Biochemist: Our target is endonuclease YncB from *Novispirillum itersonii*, a member of the thermonuclease family, possibly shown here as a single domain.
Target sequence: MPVRRFTRSVLSALLPLIGLGGAGLGARAAEEIPGPVDAVVLKVIDGDTVRVSARIWLNQTVETLVRLKGVDTPELKGACPREKELAAQARAVVMQSLPEGETVQLLDVEPDKYGGRVVARLQTPDGKDLSAVLIASGLAYAYHGGRKMPWCP
Starting binder, a 65-residue minibinder: SEEVMEELYDIAVEISTYILLMMLRIKEAKKNGELTPKDAEILLELAKKALEKVKKFYKVVKENQ

Computed backbone of the complex, before any changes:
């Protein structure tokens, strides 16, 4: 069942409510905006970062960077030739999965620690979760904070 | 200068991203029919961050006139 929204919203036909309920649990999942948020792909930066034009209201759009949620990918300026090669491969997979000019969907949107970007899941035009594609391809590690797995021997 | 213009663009993108996050949360709250205390807490934090960047934008412009 849904988390504590005002109990009054359980009976939405009876009581349209404008108000504040008790504090939620505050988990990161509870702070996410589920989406979907339609966004046009403007540029693939690397394997985990994409610039998009996100649609909000009445065809108003905001350009922002999207960091893929829950993964770490190799860096284009990585420490070793293997990391750089894998980074190029990851970027290429992202470019193939998120063609520039296409509309994709942002899911589970939350603020990033750095300004000018959000953290989200990216759903490809054909409905795949991009993070899962990268992990299955060996081009990303699952990452939820803490120490990152090495890309170099 | 070009460097100042790039800095101002970056700050503006930061501001716009915080506004995007605020608008998405408001849209979700309207869909759900309520603004929760957690929603309000998050909106206040986003607004605080946006205000900090607006102040930075102002300072950069003022220091370069």
């Amino acid at each position: 069942m849904p988390v504590r929204r005002f109990t009054r919203s359980v009976l939405s036909a009876l009581l349209p409510l404008i108000g504040l309920g008790g504090a939620g649990l505050g988990a990161r999942a509870a702070e996410e905006i589920p989406g979907p948020v339609d966004a046009v792909v403007l540029k693939v930066i690397d394997g985990d970062t994409v610039r998009v034009s996100a649609r909000i209201w009445l065809n108003q759009t905001v350009e922002t960077l999207v960091r893929l949620k829950g993964v770490d990918t190799p860096e284009l300026k990585g420490a070793c030739p293997r990391e750089k090669e894998l980074a190029a491969q990851a970027r290429a997979v992202v470019m193939q999965s998120l063609p520039e000019g296409e509309t994709v969907q942002l899911l589970d949107v939350e603020p990033d620690k750095y300004g000018g970007r959000v953290v989200a899941r990216l759903q490809t035009p054909d409905g795949k979760d991009l993070s899962a594609v990268l992990i299955a391809s060996g081009l990303a590690y699952a990452y939820h904070g803490g120490r990152k797995m090495p890309w170099c021997p | 200068s070009e460097e100042v213009m790039e800095e101002l663009y970056d700050i503006a993108v930061e501001i716009s991203t915080y506004i995007l996050l605020m608008m998405l949360r408001i849209k979700e709250a309207k869909k759900n029919g309520e603004l929760t205390p957690k929603d309000a807490e998050i909106l206040l934090e986003l607004a605080k961050k946006a205000l900090e960047k607006v102040k930075k934008f102002y300072k950069v412009v003022k220091e370069n006139q």
Where does the binder sit?

Structural biologist: Mostly its first helix lies on the target. Binder Leu20, Leu21, Met23 and Leu24 cover a greasy surface that includes the target's Val37, Ala54, Ile56, Trp57, Val62 and Val118. At one end, binder Glu14 and Thr17 meet the target's Gly115–Arg117 stretch, and Thr17 hydrogen-bonds to Thr64. At the other, binder Arg25 and Glu28 meet target residues Glu31 to Pro34. The second helix adds a few contacts, including a salt bridge from binder Lys38 to target Glu31. All of this, structures and binding effects alike, is probably a sensible estimate from a prediction model; none of it has been measured.

Biochemist: Trial 1 makes two swaps, p.Leu20Phe and p.Glu28Gln. Leu20 touches the target's Ala54, Val62 and Thr64; Glu28 touches Ile33 and Pro34. What happens?

Structural biologist: Predicted affinity is essentially unchanged, so the parent stays as it was. Phe20 reaches further, to Val37, Ala54, Ile56, Val62 and Val118, while Gln28 keeps its predecessor's contacts. The Lys38 salt bridge to target Glu31 disappears, which may offset what the larger ring gains.

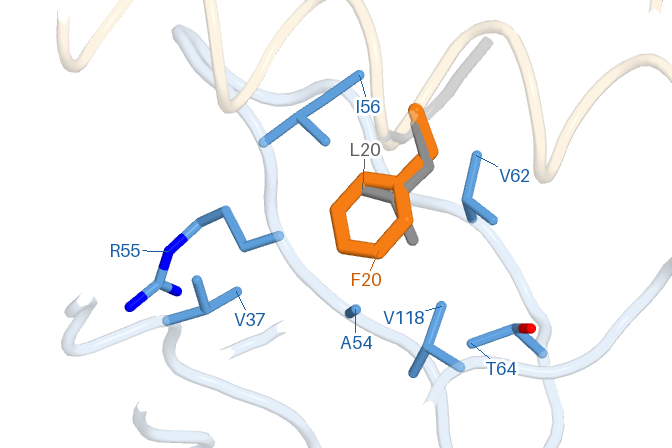
Binder p.Leu20Phe, with the old side chain in gray, the new one in orange and target residues, including Val37, Ala54, Ile56 and Val62, in blue. In every panel, a dashed line is a polar contact in that particular model; the text goes by what most predictions agree on, which may be fewer bonds.

Biochemist: Trial 2 keeps p.Leu20Phe but pairs it with p.Met23Tyr and p.Leu44Lys. Met23 rests against the target's Ile56 and Trp57, and Leu44 has no lasting target contact.

Structural biologist: The predicted effect is negative, and the swaps are dropped. The model doesn't settle on a placement for this binder, so there are no new contacts to read, and nothing shows which swap is at fault.

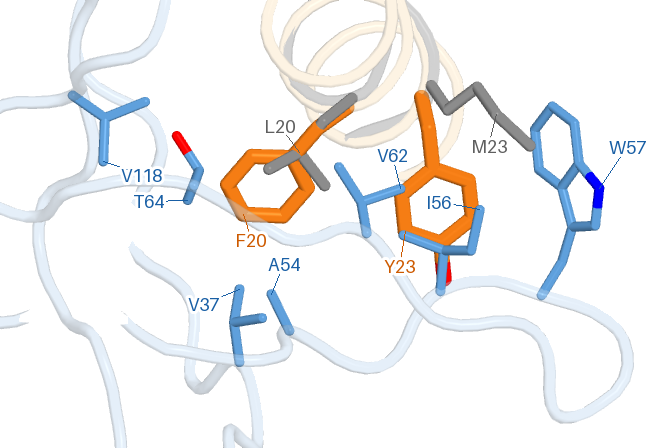
Binder p.Leu20Phe and p.Met23Tyr near target Val37, Ala54, Ile56, Trp57 and Val62.

Biochemist: In trial 3, position 20 takes a charge: p.Leu20Lys, with p.Glu34Arg and p.Lys38Arg. In the parent, Glu34 touches target Phe6, and Lys38 pairs with target Glu31.

Structural biologist: There is a predicted loss, and the parent stands. Again no reliable placement emerges. A likely contributor is Lys20, whose charge suits the greasy Ala54 and Val62 poorly, though three swaps came together.

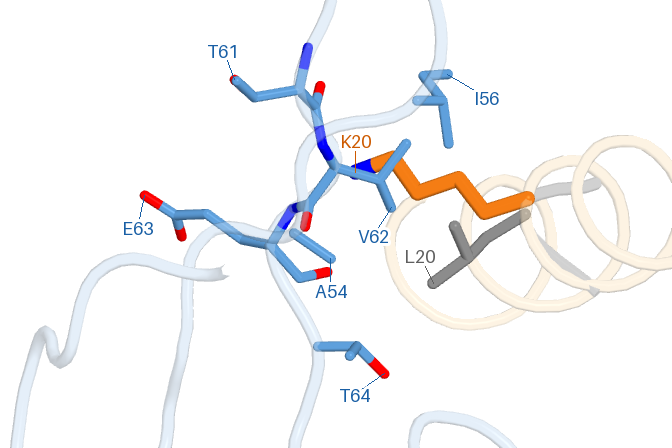
Binder p.Leu20Lys, laid onto the earlier design's pose, near target Ala54, Ile56, Val62 and Thr64.

Biochemist: Trial 4 combines p.Arg25Gly, p.Glu34Asp and p.Pro37Tyr. Arg25 hydrogen-bonds to the backbone of target Glu31 and lies against Glu31 and Ile33. Glu34 touches Phe6; Pro37 touches nothing steadily.

Structural biologist: Predicted affinity is lower, so none of the three is kept. The binder's position is uncertain here too. Glycine has no side chain to replace arginine's hydrogen bond, which may be part of the reason.

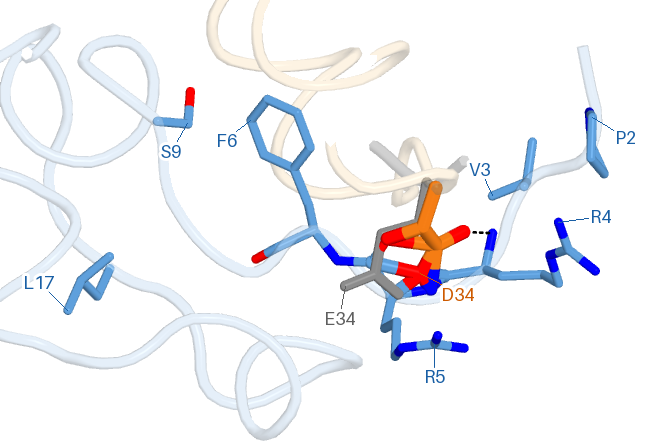
Binder p.Glu34Asp near target Arg5, Phe6 and Ser9.

Biochemist: Trial 5 puts tyrosine at two places, p.Thr17Tyr and p.Leu46Tyr. Thr17 hydrogen-bonds to target Thr64 and touches Gly116 and Arg117; Leu46 touches Pro111.

Structural biologist: Another predicted loss, and the parent is unchanged. The model can't place the variant with confidence. Tyrosine is much larger than threonine and may simply be too big for position 17, but the two swaps aren't separated.

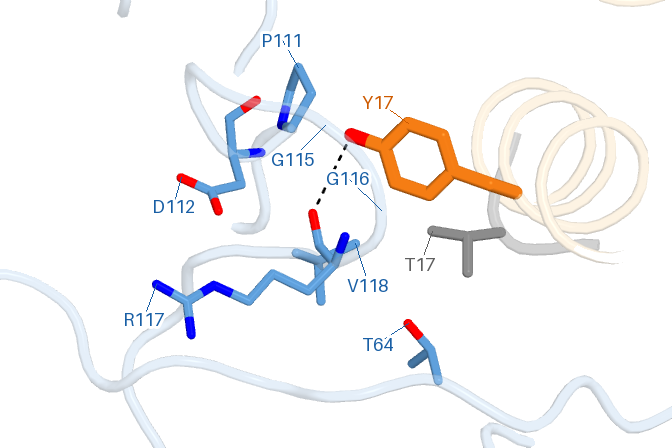
Binder p.Thr17Tyr near target Thr64, Gly115, Gly116 and Arg117.

Biochemist: Trial 6 tries p.Thr17His alongside p.Lys27Phe. Lys27 lies along target Trp57.

Structural biologist: The predicted effect is negative, and both swaps are left behind. No trustworthy pose comes back. Histidine, too, is bulkier than threonine, which fits the same suspicion about size.

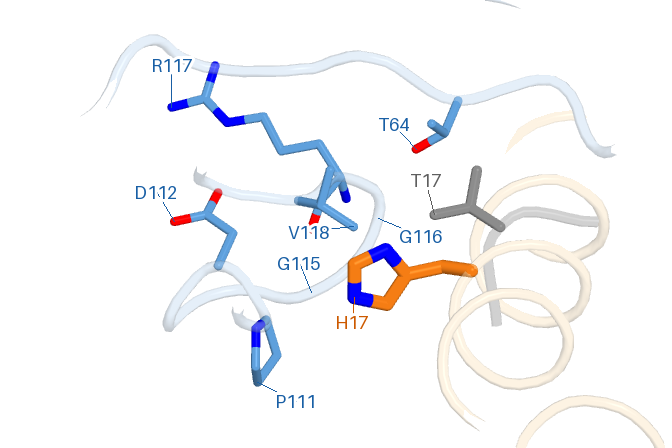
Binder p.Thr17His near target Thr64, Gly116, Arg117 and Val118.

Biochemist: Trial 7 has p.Thr17Phe with p.Asn32Asp, and Asn32 has no steady target contact.

Structural biologist: Predicted affinity drops, and the parent carries on. The placement is unresolved. Phenylalanine is large and also can't make a side-chain hydrogen bond to Thr64, so it may lose on both counts.

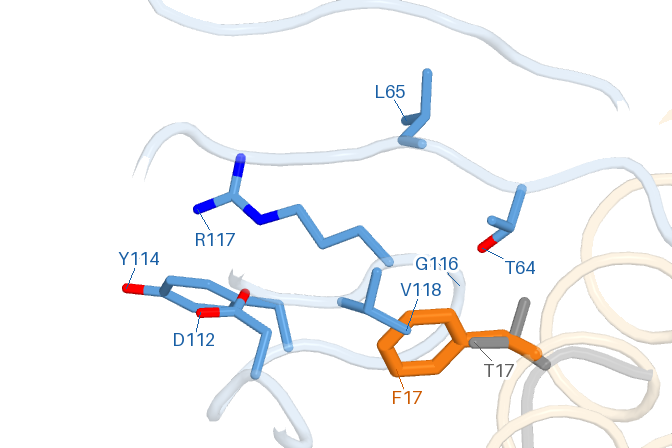
Binder p.Thr17Phe, laid onto the earlier design's pose, near target Thr64, Gly116 and Arg117.

Biochemist: Trial 8 moves to the helix's edge with p.Glu14Gln and p.Tyr18Glu. Glu14 rests on target Gly115, and Tyr18 only grazes it.

Structural biologist: The predicted effect is neutral, so the parent is retained. Gln14 shifts to Gly116, Glu18 hydrogen-bonds to that glycine's backbone, and Thr17 now also rests against Thr64. These contacts look favorable but bring no predicted gain; perhaps they are too exposed to matter much.

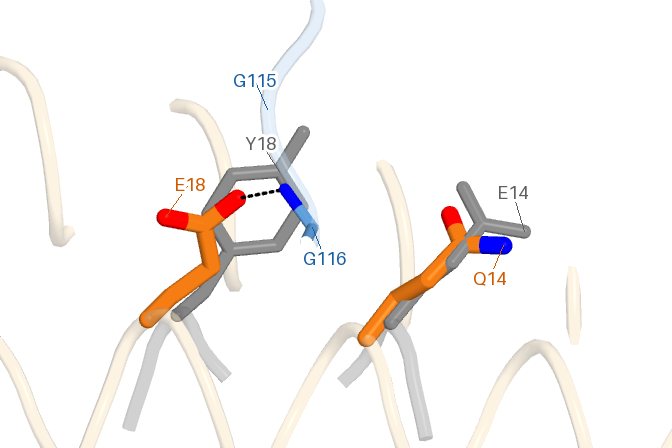
Binder p.Glu14Gln and p.Tyr18Glu beside target Gly115 and Gly116.

Biochemist: Trial 9 returns to p.Leu20Phe and p.Met23Tyr, this time with p.Leu46Tyr. The old residues touch Ala54, Val62 and Thr64; Ile56 and Trp57; and Pro111, respectively.

Structural biologist: Here there is a plain predicted gain, and all three swaps enter the parent. The binder shifts. Phe20 spans Val37, Ala54, Ile56, Val62 and Thr64, Tyr23 stays on Ile56 and Trp57, and Tyr46 stays on Pro111. Leu24 adds Val109, while Lys38 loses its salt bridge. Broader aromatic coverage of a greasy surface is a reasonable explanation. Trial 2 had the first two swaps and lost, so they don't guarantee a gain by themselves.

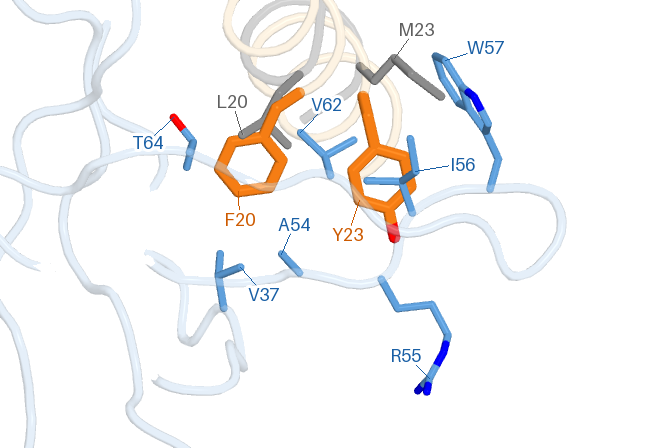
Binder p.Leu20Phe and p.Met23Tyr near target Val37, Ala54, Ile56, Trp57 and Val62.

Biochemist: From that new parent, trial 10 makes p.Glu14Asp and p.Leu21Tyr. Glu14 now touches target Gly115 and Gly116; Leu21 touches Pro111 and Val118.

Structural biologist: The predicted loss is large, and the parent stays. The model finds no dependable pose. Tyrosine is bulkier and more polar than leucine and may not fit at position 21, though Asp14 could share the blame.

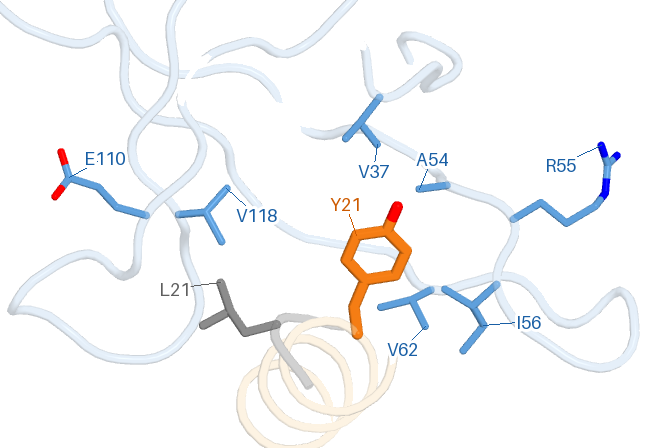
Binder p.Leu21Tyr, laid onto the earlier design's pose, near target Val37, Val62, Glu110 and Val118.

Biochemist: Trial 11 has p.Tyr23His, p.Arg25Met and p.Ile42Glu. Tyr23 covers target Ile56 and Trp57, Arg25 hydrogen-bonds to the backbone of Ala30 and Glu31, and Ile42 touches Glu31.

Structural biologist: Predicted affinity is lower, and the swaps are discarded. His23 keeps both contacts and hydrogen-bonds to Trp57's backbone, and Glu42 forms a salt bridge with target Arg28. Met25, however, hardly meets Ile33. Losing arginine's hydrogen bonds may outweigh those additions.

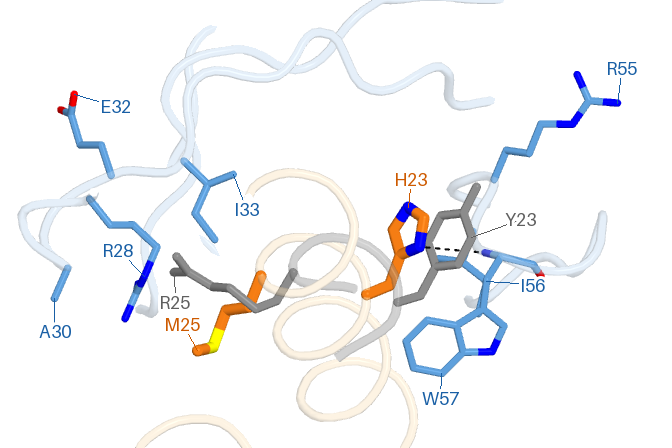
Binder p.Tyr23His and p.Arg25Met near target Ala30, Ile33, Ile56 and Trp57.

Biochemist: Trial 12 pairs p.Tyr23Phe with p.Leu24Asp. Leu24 sits among target Ile33, Val37 and Val109.

Structural biologist: A large predicted loss, with the parent untouched. The binder can't be placed reliably. An acid among three greasy residues is the likelier problem, but Phe23 isn't tested separately.

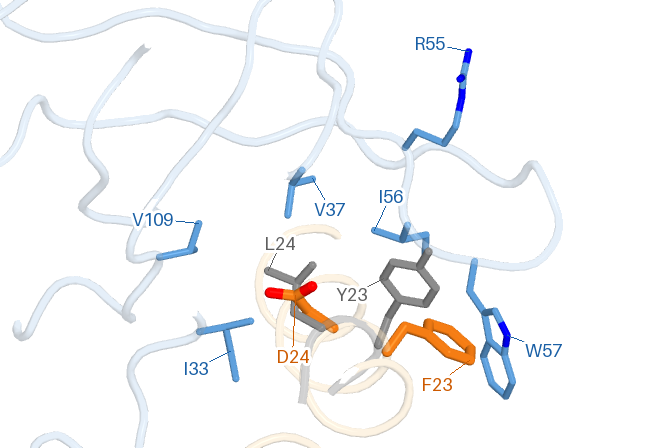
Binder p.Leu24Asp and p.Tyr23Phe near target Ile33, Val37, Ile56, Trp57 and Val109.

Biochemist: Trial 13 combines p.Thr17Arg, p.Ile42Glu and p.Tyr46Ser. Thr17 hydrogen-bonds to Thr64 and to Gly116's backbone, Ile42 touches Glu31, and Tyr46 touches Pro111.

Structural biologist: Predicted affinity is far lower, and nothing carries forward. No firm pose appears. Arginine is another large replacement for Thr17, and it puts a positive charge near target Arg117, which may hurt.

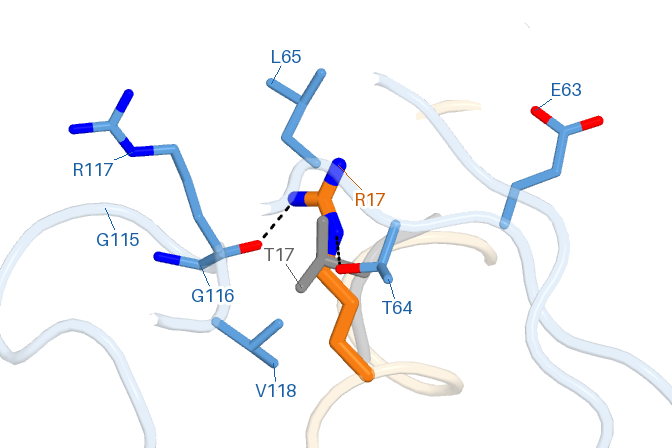
Binder p.Thr17Arg near target Thr64, Gly115, Gly116 and Arg117.

Biochemist: Trial 14 makes p.Glu14Phe, p.Tyr23Ala and p.Ile42Lys. In the parent these touch Gly115 and Gly116, Ile56 and Trp57, and Glu31.

Structural biologist: The predicted effect is negative, and the parent holds. The binder shifts: Phe14 keeps only Gly115, Ala23 still touches Ile56 and Trp57, and Lys42 gains a salt bridge to Glu31. Thr17 loses its hydrogen bond to Thr64. Alanine's small side chain probably covers Trp57 less well than tyrosine does.

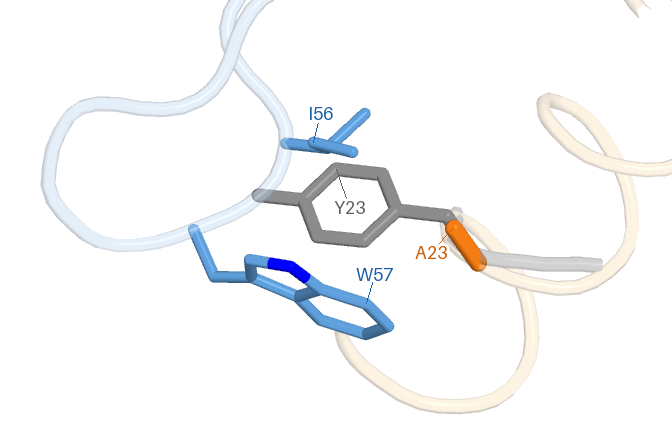
Binder p.Tyr23Ala beside target Ile56 and Trp57, with the old binder laid onto the new pose.

Biochemist: Trial 15 tries p.Tyr9Ala with p.Glu28Gln. Tyr9 has no steady target contact; Glu28 rests on Ile33 and Pro34.

Structural biologist: A large predicted gain, so both swaps join the parent. Gln28 keeps the same two contacts, Ala9 still touches nothing, and Ser16 picks up Val62. Removing a negative charge near the target's Glu31 and Glu32 might help. But p.Glu28Gln was in a neutral trial earlier, and the contacts don't account for a gain this size.

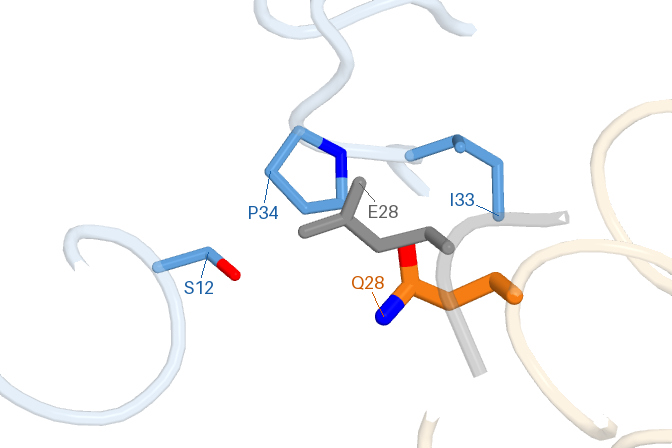
Binder p.Glu28Gln near target Ser12, Ile33 and Pro34.

Biochemist: Trial 16 changes p.Lys38Glu and p.Gln65Ala. Neither old residue has a steady target contact in this parent.

Structural biologist: There is a predicted loss, and the parent remains. Glu38 now touches Ala30 and Tyr46 regains Pro111, but the binder shifts. Ser16 leaves Val62, and Thr17 loses its contact with Thr64 and its hydrogen bond to Gly116's backbone. An added acid near target Glu31 may be unwelcome.

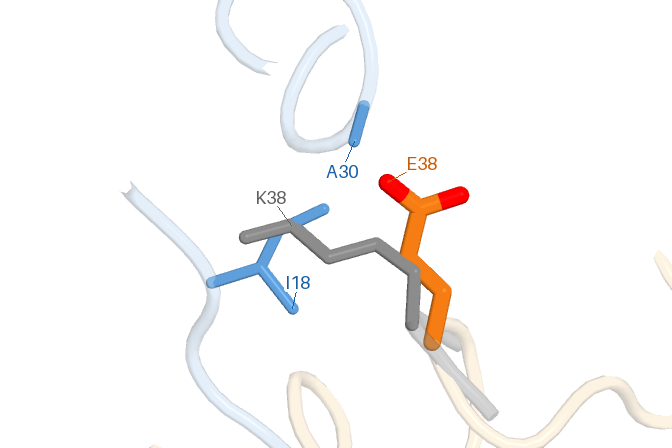
Binder p.Lys38Glu near target Ile18 and Ala30, with the old binder laid onto the new pose.

Biochemist: Trial 17 has p.Val13Phe and reverses an earlier swap with p.Gln28Glu. Val13 touches Gly116; Gln28 touches Ile33 and Pro34.

Structural biologist: Predicted affinity falls, and neither swap is kept. Phe13 gains Glu63, Thr64 and Leu65 while holding Gly116, and Glu28 matches Gln28's contacts. Yet Glu14 and Ser16 lose theirs, and Thr17 loses its hydrogen bond to Gly116's backbone. The larger ring may displace its neighbors.

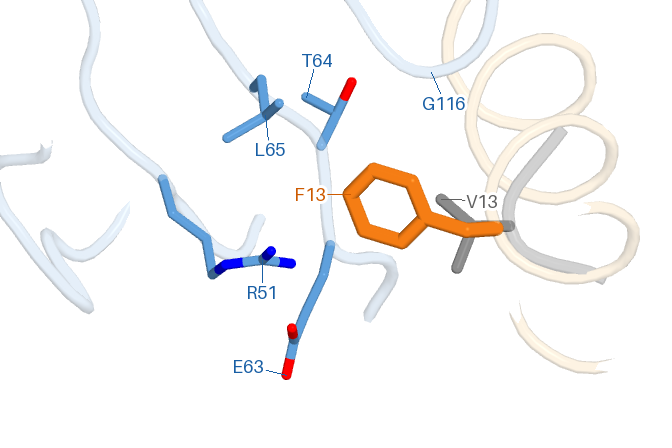
Binder p.Val13Phe near target Glu63, Thr64, Leu65 and Gly116, with the old binder laid onto the new pose.

Biochemist: Trial 18 sets p.Tyr23Met beside p.Gln28Glu. Tyr23 covers Ile56 and Trp57.

Structural biologist: The predicted effect is strongly negative, and the parent stands. Met23 keeps both contacts and adds a hydrogen bond from its own backbone to Trp57; Glu28 also keeps its contacts. Phe20 gains Ile56 and Val118 but loses Leu106, while Ser16 loses Val62 and Thr17 loses Thr64. The contact changes are mixed and don't explain so large a loss.

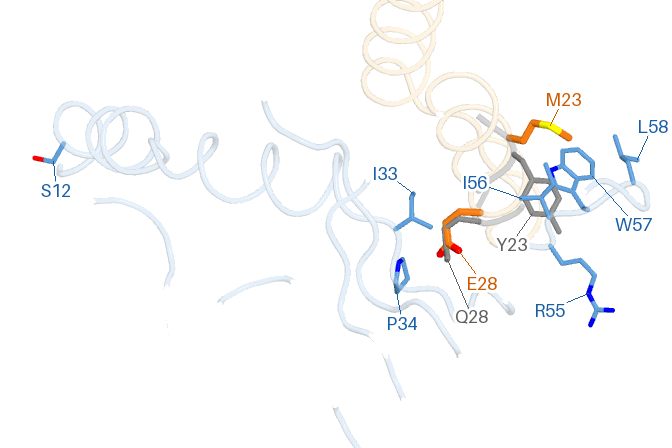
Binder p.Tyr23Met and p.Gln28Glu near target Ile33, Pro34, Ile56 and Trp57.

Biochemist: Which design finishes ahead?

Structural biologist: The parent from trial 15, with a large predicted gain over the start. It carries p.Tyr9Ala, p.Leu20Phe, p.Met23Tyr, p.Glu28Gln and p.Leu46Tyr.
Final binder sequence: SEEVMEELADIAVEISTYIFLMYLRIKQAKKNGELTPKDAEILLEYAKKALEKVKKFYKVVKENQ

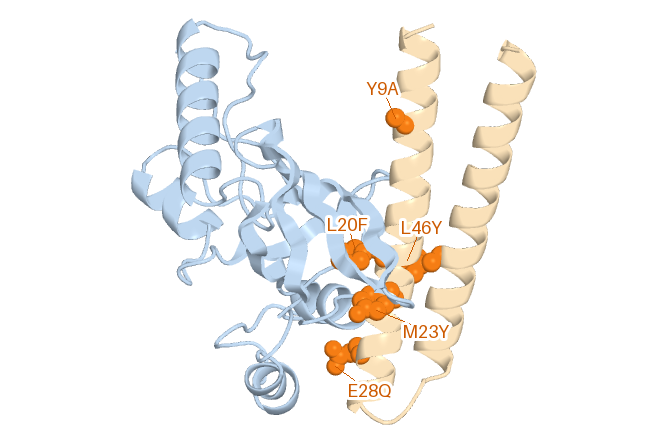
The whole final complex, target in pale blue and binder in pale orange, with side chains that differ from the start as orange spheres.

Biochemist: So what does this target want from a binder?

Structural biologist: The predictions favor a first helix with a greasy face. Phe20 covers Val37, Ala54, Val62, Thr64 and Leu106; Leu21 meets Pro111 and Val118; Leu24 meets Ile33, Val37 and Val109. The trials with lysine at 20, tyrosine at 21 or aspartate at 24 all lose. At 23, tyrosine on Ile56 and Trp57 is favored: histidine, phenylalanine, alanine and methionine all appear in losing trials, though never alone.

Position 17 gives the most consistent lesson: keep the small, hydrogen-bonding threonine. Tyrosine, histidine, phenylalanine and arginine each come with a predicted loss. Keep Arg25 as well, for its hydrogen bond to Glu31's backbone, since the trials with glycine and methionine both lose.

At 28, neutral glutamine looks preferable to glutamate, with some doubt because its partners always changed too. Avoid bulk at 13 and extra acid at 38, again tentatively. And don't simply count contacts: several variants gain some and are still predicted to bind less well.